# A minibinder against a helix-turn-helix type 11 domain-containing protein

The target was a helix-turn-helix type 11 domain-containing protein, or a domain of one. Its binding site was largely helical, mixing hydrophobic and basic side chains beside an acidic loop.

Target sequence: MAEKLTKDTLAAITQEVVKIEAMKGKERKRERRSWKLRNTTLLLKKYQMLREHCEGVIPKLTEYENSIFDPEELNLESLMKYKARTKEMLDYFDLMFSSYCQYCHNQGPMAERRFNIIRQLYVFENSNENKSKNDLAAFYNIDSRTVDRDIKKASEELSIFLFGIDSLDDLSHVLFLS

Starting 63-residue minibinder: MSERERLREAARELIEFISNGDFDNAERLVDRAEESSEDFGGNSFFFEYLLFLLFFLTFSSPE

The two are predicted to dock like this:
Amino acid sequence: MAEKLTKDTLAAITQEVVKIEAMKGKERKRERRSWKLRNTTLLLKKYQMLREHCEGVIPKLTEYENSIFDPEELNLESLMKYKARTKEMLDYFDLMFSSYCQYCHNQGPMAERRFNIIRQLYVFENSNENKSKNDLAAFYNIDSRTVDRDIKKASEELSIFLFGIDSLDDLSHVLFLS
Amino acid sequence: MSERERLREAARELIEFISNGDFDNAERLVDRAEESSEDFGGNSFFFEYLLFLLFFLTFSSPE
Repeated sequence: MAEKLTKDTLAAITQEVVKIEAMKGKERKRERRSWKLRNTTLLLKKYQMLREHCEGVIPKLTEYENSIFDPEELNLESLMKYKARTKEMLDYFDLMFSSYCQYCHNQGPMAERRFNIIRQLYVFENSNENKSKNDLAAFYNIDSRTVDRDIKKASEELSIFLFGIDSLDDLSHVLFLS
Repeated sequence: MSERERLREAARELIEFISNGDFDNAERLVDRAEESSEDFGGNSFFFEYLLFLLFFLTFSSPE
């Protein structure tokens, strides 16, 4: 005996599918936020090194004992392509970092302190004058845990400027400084 | 082992770390290459390739 699906049975099935899709949506948003923060953190940590190796340093390939060429992926042409793409990302980063600077200025002294900490630690124009975490703690008369919290919050905010808003959580973070 | 073979092995290891989500070890591999290149005047093809490969793979990872 075959029975037709009732309206209530279809509604129950529909509710379960919606719950499953909502859970998948939340997981994807969490993974995307983690990806944004990871990439922002990597970019900050390597900013000076990437700039030095992109902007005007011809690779010293003639000084390498053997030229390393991999016709598939490990050759000079591939390296130059990666450098070109990275340079475009660094130019974009500079623009967004400036926008983040203006945002922090408008938010007030605590936000300005967070911005200046990441600028001086990672992005300072003269790489020989980049400050350490200890230097910054002493300068602002705060402890090292406060420096770490400022770095984390600044990195989270900057990641939204670099990679955009994916969810209400991202928007709330930017609008309410959560 | 030749420098080309060293680079290929390091690049495969880096790719494996990234594909497994082990970003900490991927960064350590590149940091070790940086330390080695500093002893020889910096900026070696070995280090530069791994540095930019790390960046390319990390930013190309799908969500």

The binder's third helix supplied most of the starting interface, reaching from target L74 and L79, past L50 and Y82, to N39 and L43. Its second helix formed salt bridges with target K45 and K46. All structures and binding changes described here were computational predictions, not experimental observations. Each step modified the current lead, the best design up to that point.

## The central hydrophobic surface and its borders

In step 1, the binder was changed by L51W/F55V, and predicted binding was severely impaired. Both helix 3 residues had rested against target L50, with binder F55 also reaching target L42 and L43. The variant could not be placed reliably, so its contacts were unknown. Tryptophan may have crowded the interface, but this step did not separate the substitutions.

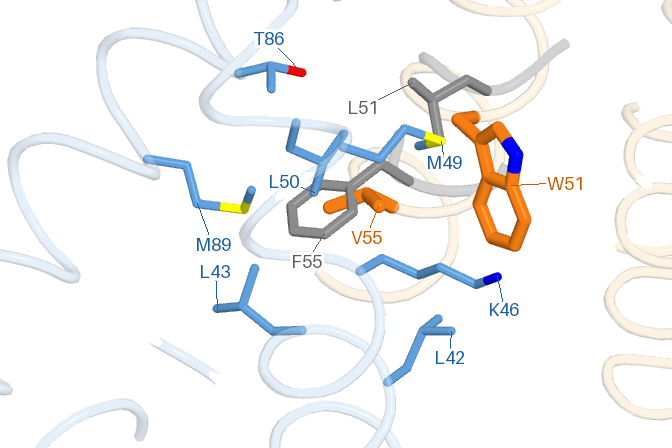
L51W/F55V near target L42, L43, M49 and L50, with old side chains gray, new ones orange and target residues blue. In every panel, a dashed line is a polar contact in that particular model; the text counts only contacts that most of the models share.

Step 2 tested E3W/F55Y, which sharply lowered predicted affinity relative to the current lead. Binder E3, in helix 1, had no persistent target contact, whereas F55 lay among target leucines. No dependable binding geometry emerged. Burying a tyrosine hydroxyl there could have been costly, although an effect of the tryptophan was not excluded.

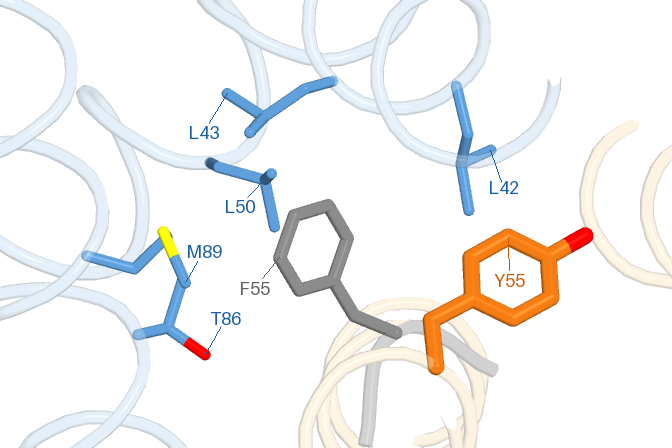
F55Y in an overlay of the two binders, near target L42, L43 and L50.

The predicted effect of Y49T/E63Q on binding, in step 3, was negative. Binder Y49, in helix 3, had hydrogen-bonded to the backbone of target E73 and touched L74, S78, L79 and Y82; threonine retained only L74. At the binder's tail, glutamine gave up the salt bridge to target R32. Either loss could have contributed.

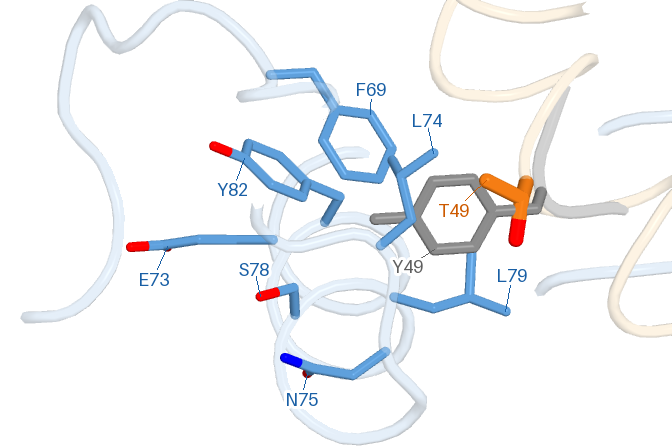
Y49T beside target E73, L74, S78, L79 and Y82.

In terms of modelled binding, R8F/D31Q in step 4 was a large setback. Binder R8, in helix 1, had leaned on target L74, and binder D31, in helix 2, had paired with target K46. The variant's placement was uncertain. Neutral glutamine cannot preserve a salt bridge, which offered one possible explanation.

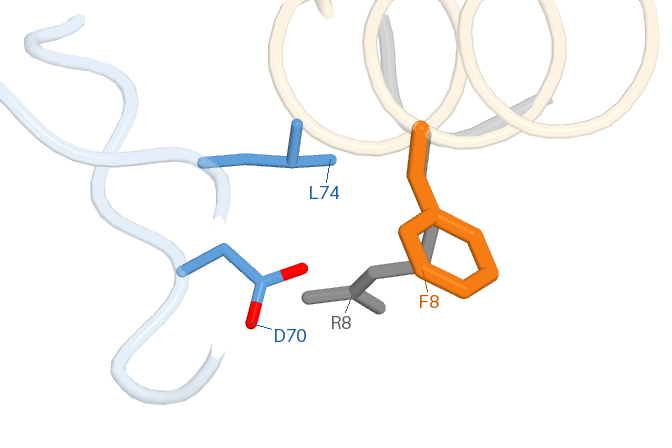
R8F in an overlay of the two binders, beside target D70 and L74.

## Helix 3 and the binder's tail

Step 5, R8Q/F59L: predicted binding regressed from the current lead. Binder Q8 still touched target L74. Leucine at binder position 59 kept target N39 and F163 and added backbone hydrogen bonds to W35 and N39, but lost L43 and M89. Elsewhere, helix 3 shed contacts with target L42 and Y82. The gains apparently did not compensate for the lost packing.

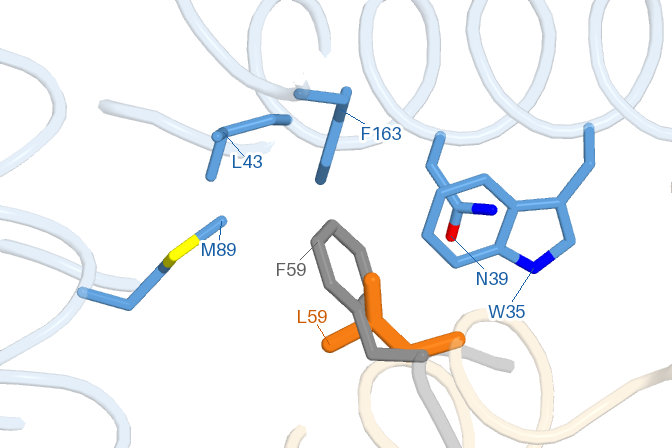
F59L among target W35, N39, L43, M89 and F163.

Bearing F56H/T58S in step 6, the binder was predicted to bind much more strongly. Histidine stayed against target Y82 and hydrogen-bonded to R85, which phenylalanine had merely touched. Serine exchanged threonine's packing against target N39 and L42 for hydrogen bonds to R38 and N39, while binder F59 gained target W35. Both helix 3 substitutions plausibly suited these polar partners, though neither could be credited alone. This variant replaced the starting design as the current lead.

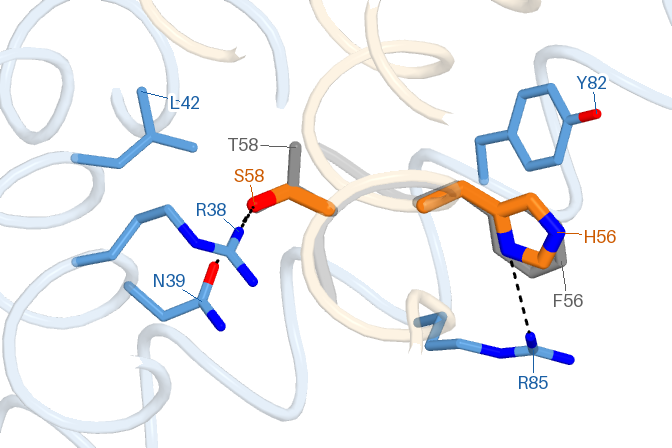
F56H/T58S with target R38, N39, L42, Y82 and R85.

In step 7, the binder was changed by S60N/E63Q, and predicted binding was enhanced. At the end of helix 3, asparagine reached target L177, where serine had lacked a stable partner. Binder Q63 traded contacts with target R32 and W35, including the R32 salt bridge, for a backbone hydrogen bond to R38. That salt bridge therefore seemed dispensable. Both substitutions were carried forward.

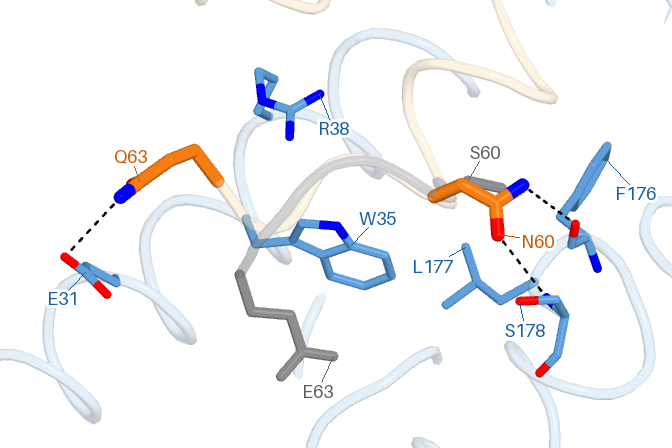
S60N/E63Q in an overlay of the two binders, near target W35, R38 and L177.

## The middle of helix 3

Step 8 tested F52Y/Q63N, which lowered predicted affinity. Binder N63 preserved the backbone hydrogen bond to target R38, pointing suspicion at position 52. There, phenylalanine had nestled among target L50, H53, C54, L79, Y82, K83 and T86. Tyrosine hydrogen-bonded to the H53 backbone but lost C54 and Y82, suggesting that its hydroxyl disturbed a close fit.

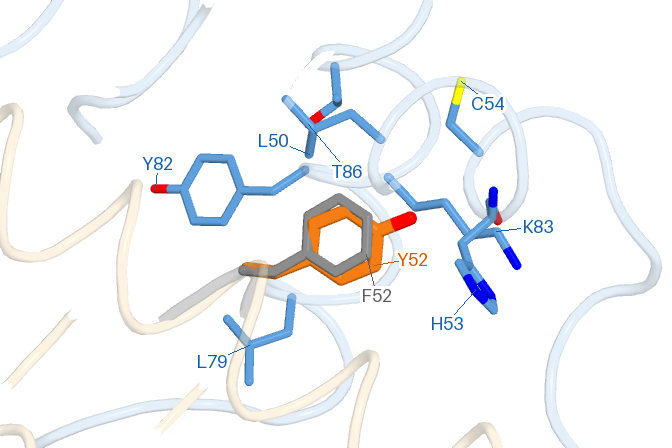
F52Y surrounded by target L50, H53, C54, L79 and Y82.

The computed effect of F17L/F55V on binding, in step 9, was positive, and both substitutions entered the current lead. Binder position 17, in helix 1, had no lasting target contact before or after. Valine kept target L50 but relinquished L42, L43 and K46, while binder L53 and F59 regained target Y82 and M89, respectively. Helix 3 may have settled better, though the contacts did not clearly explain the gain. In hindsight, L51W became the likelier problem in step 1.

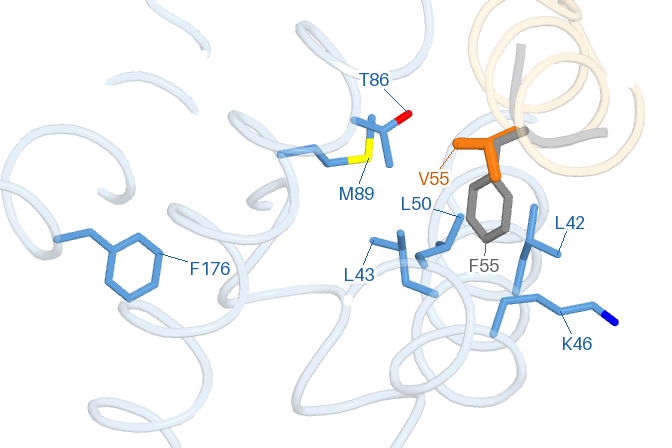
F55V facing target L42, L43, K46 and L50.

In terms of predicted binding, L7V/L51Y in step 10 fell far behind the current lead. Binder L7 had touched target L74, and binder L51 had lain against target M49 and L50. No reliable complex was obtained. Together with step 1, this suggested little room for an aromatic ring at position 51, although neither step isolated that change.

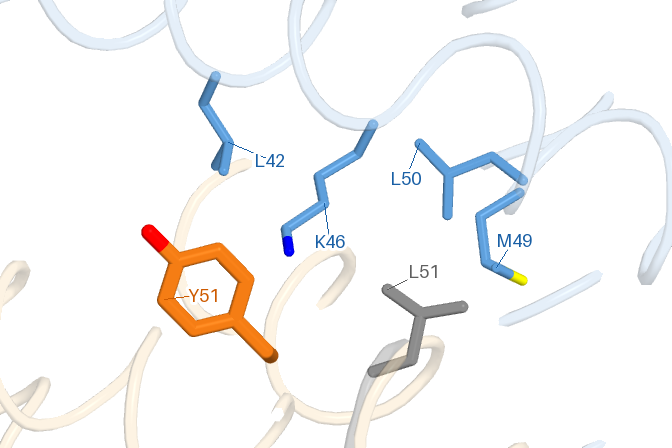
L51Y in an overlay of the two binders, near target K46, M49 and L50.

## The ends of helix 3 and the flanking helices

Step 11, Y49T/F59M: predicted binding was about unchanged, and the current lead was retained. Threonine lost tyrosine's hydrogen bonds to the target backbone at P71 and L74, along with its packing, and only grazed L79. Methionine kept all of binder F59's partners except target M89. The contacts did not explain why losing so much around position 49 cost so little.

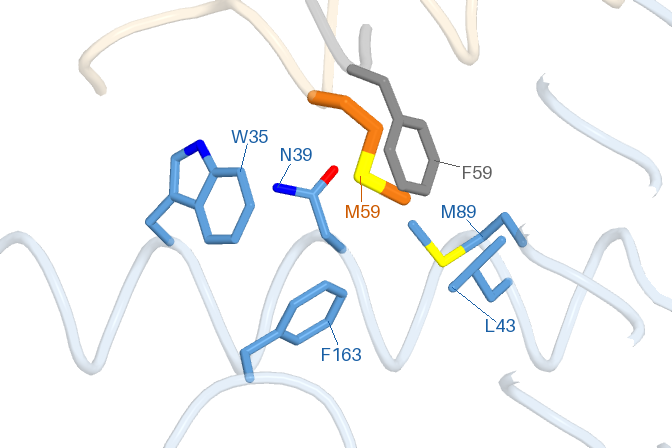
F59M beside target W35, N39, L43, M89 and F163.

Bearing E34P/F59M in step 12, the binder was expected to bind far less strongly. Binder E34 had contacted target M49 from helix 2, and the variant had no trustworthy placement. Because F59M had been tolerated in step 11, proline was the probable cause: it lacks the backbone amide hydrogen that sustains a helix.

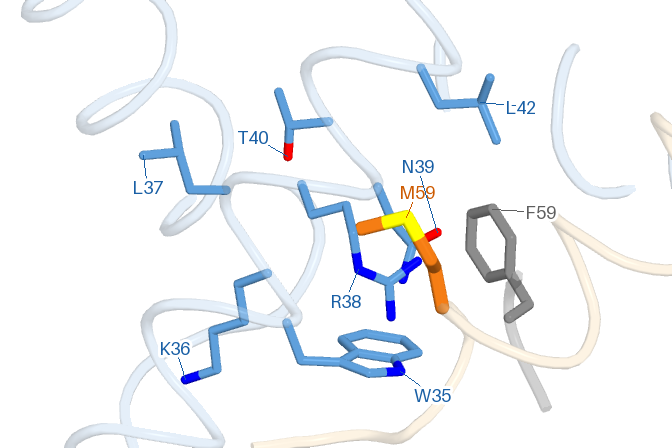
F59M in an overlay of the two binders, near target W35, R38, N39 and L42.

In step 13, the binder was changed by E38R/F59M, with essentially no net effect on predicted binding. The new helix 2 arginine only brushed target M49, where glutamate had made no consistent contact. Methionine covered target N39, L43, M89 and F163 but not W35, so this long, flexible hydrophobe again seemed an adequate stand-in for phenylalanine. Neither substitution was kept.

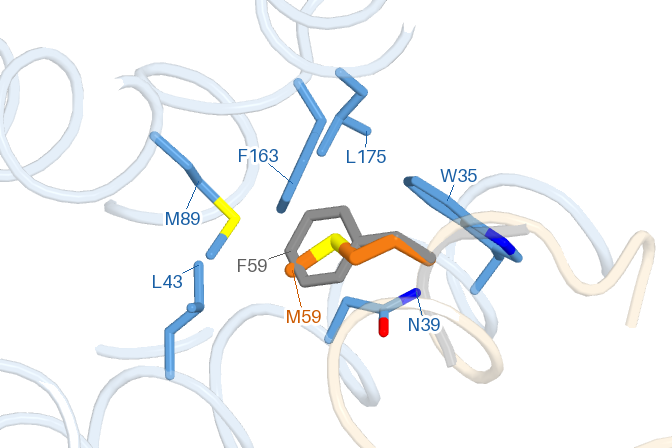
F59M among target W35, N39, L43, M89 and F163.

Step 14 tested A11V/F45L, which neither appreciably raised nor lowered predicted affinity. In helix 1, valine made firmer contact with target L74 than alanine had. In helix 3, phenylalanine's packing against target L74, N75 and L79 gave way to leucine's glancing contacts with L76 and L79. The changes may have offset each other, or both may have mattered little. The current lead stood.

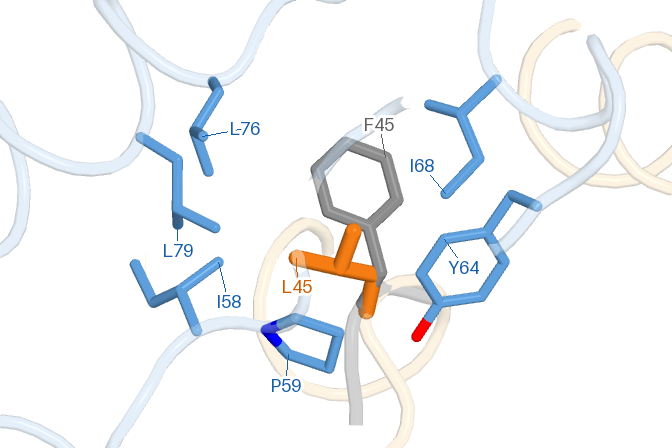
F45L in an overlay of the two binders, near target Y64, L76 and L79.

## The polar patch at target R38 and N39

The predicted effect of F23W/S58W on binding, in step 15, was negative. Binder position 23, in helix 2, touched target R38 with either ring. Binder W58 lay against target R38, N39 and L42 and kept a hydrogen bond to N39, but lost serine's bonds to R38. Binder F59 also lost target W35. Added bulk seemed a poor exchange for those interactions.

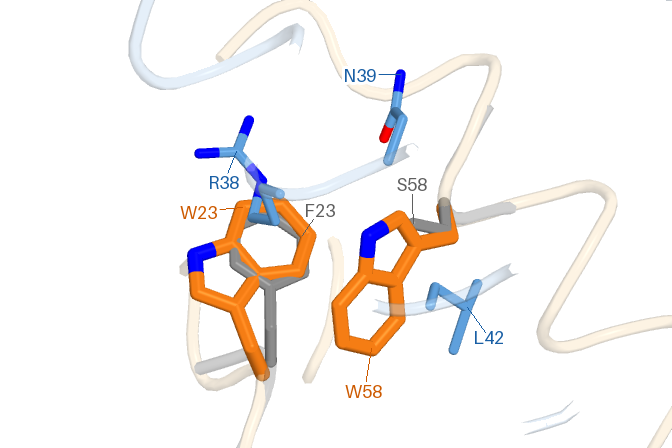
F23W/S58W beside target R38, N39 and L42.

In terms of computed binding, R12N/S58D in step 16 was a move backward. Asparagine removed the salt bridge from binder helix 1 to target E72. Aspartate formed one with target R38, kept a hydrogen bond to N39 and touched L42, but the backbone hydrogen bonds linking binder positions 58 and 63 to target R38 disappeared. The new charge pair apparently could not offset the losses at one or both sites.

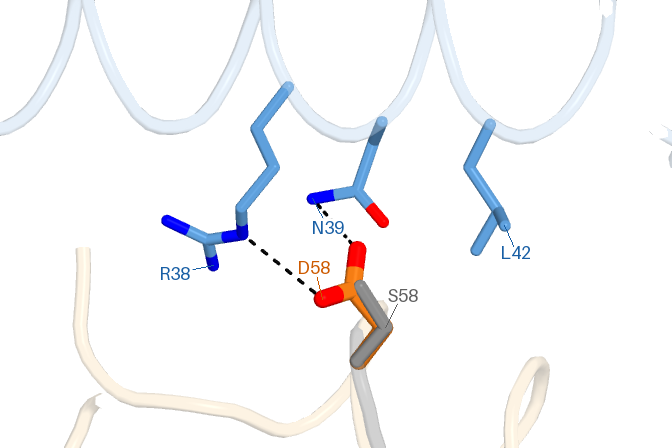
S58D beside target R38, N39 and L42.

## The pocket between target H53 and Y82

Step 17, I15V/F52N: predicted binding regressed steeply from the current lead. Valine in helix 1 no longer reached target P71. Asparagine kept target Y82 and K83 and hydrogen-bonded to T86, but abandoned L50, H53, C54 and L79. A small polar side chain probably left this pocket underfilled, although the loop contact may also have counted.

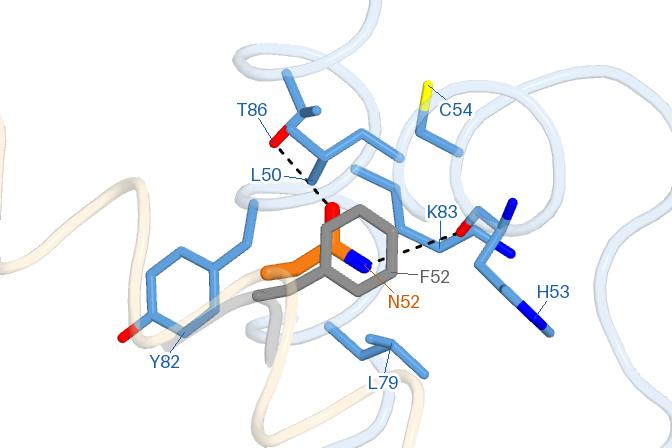
F52N among target L50, H53, C54, Y82 and T86.

Bearing F52M/H56V in step 18, the binder was predicted to bind much less strongly. Methionine retained phenylalanine's partners except target L79, while valine kept target Y82 but lost histidine's contact with F69. These modest contact changes did not account for so large a drop. Loss of a rigid ring or valine's weak helix preference might have contributed.

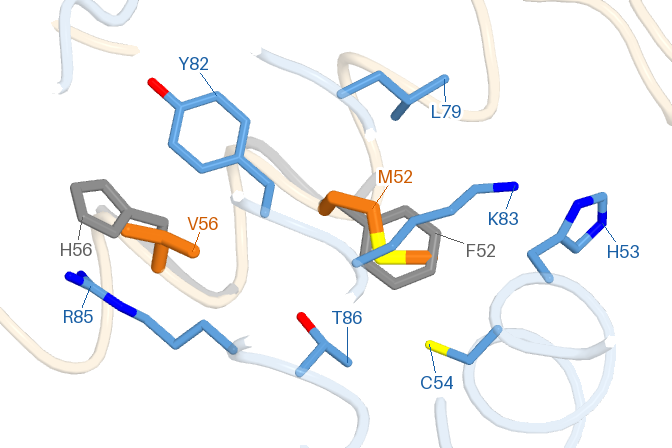
F52M/H56V near target H53, C54, L79, Y82 and R85.

## The interface as a whole

The best design came from step 9 and carried F17L/F55V/F56H/T58S/S60N/E63Q. Its predicted binding was far better than that of the starting design, and its interface was modelled with confidence.

Final sequence: MSERERLREAARELIELISNGDFDNAERLVDRAEESSEDFGGNSFFFEYLLFLLVHLSFNSPQ

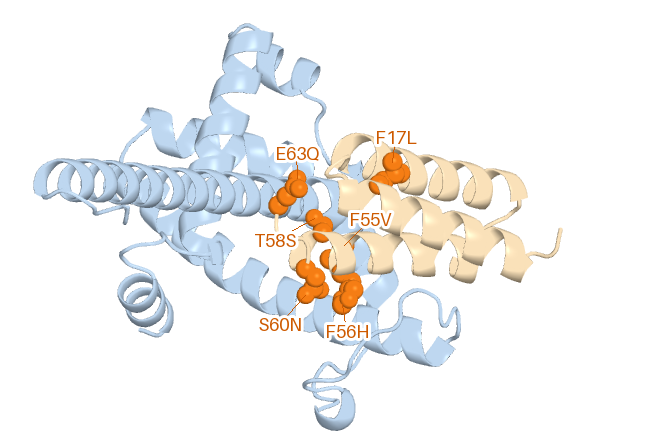
The whole final complex, with the target pale blue, the binder pale orange and side chains that differ from the start as orange spheres.

The predictions favored a binder helix with a hydrophobic center and polar edges. Binder F52 filled the pocket between target H53 and Y82, and every variant replacing it fared worse, though always alongside another substitution. Leucine was favored at binder position 51, and valine sufficed at 55. Position 59 suited phenylalanine or methionine, which both reached target L43 and F163. Binder F45 and Y49 contacted the target loop but appeared replaceable in the later lead.

At the edges, the predictions favored binder H56 with a small, hydrogen-bonding S58 facing target R38 and N39, and N60 together with Q63. The best design also retained salt bridges from binder R12, E27, D31 and E48 to target E72, K45, K46 and K83, respectively.

With the caution that all substitutions came in pairs, the predictions argued against large aromatics at binder position 51, tyrosine at 55, tryptophan or aspartate at 58, leucine at 59, removal of the charges at 12 or 31, and proline within helix 2.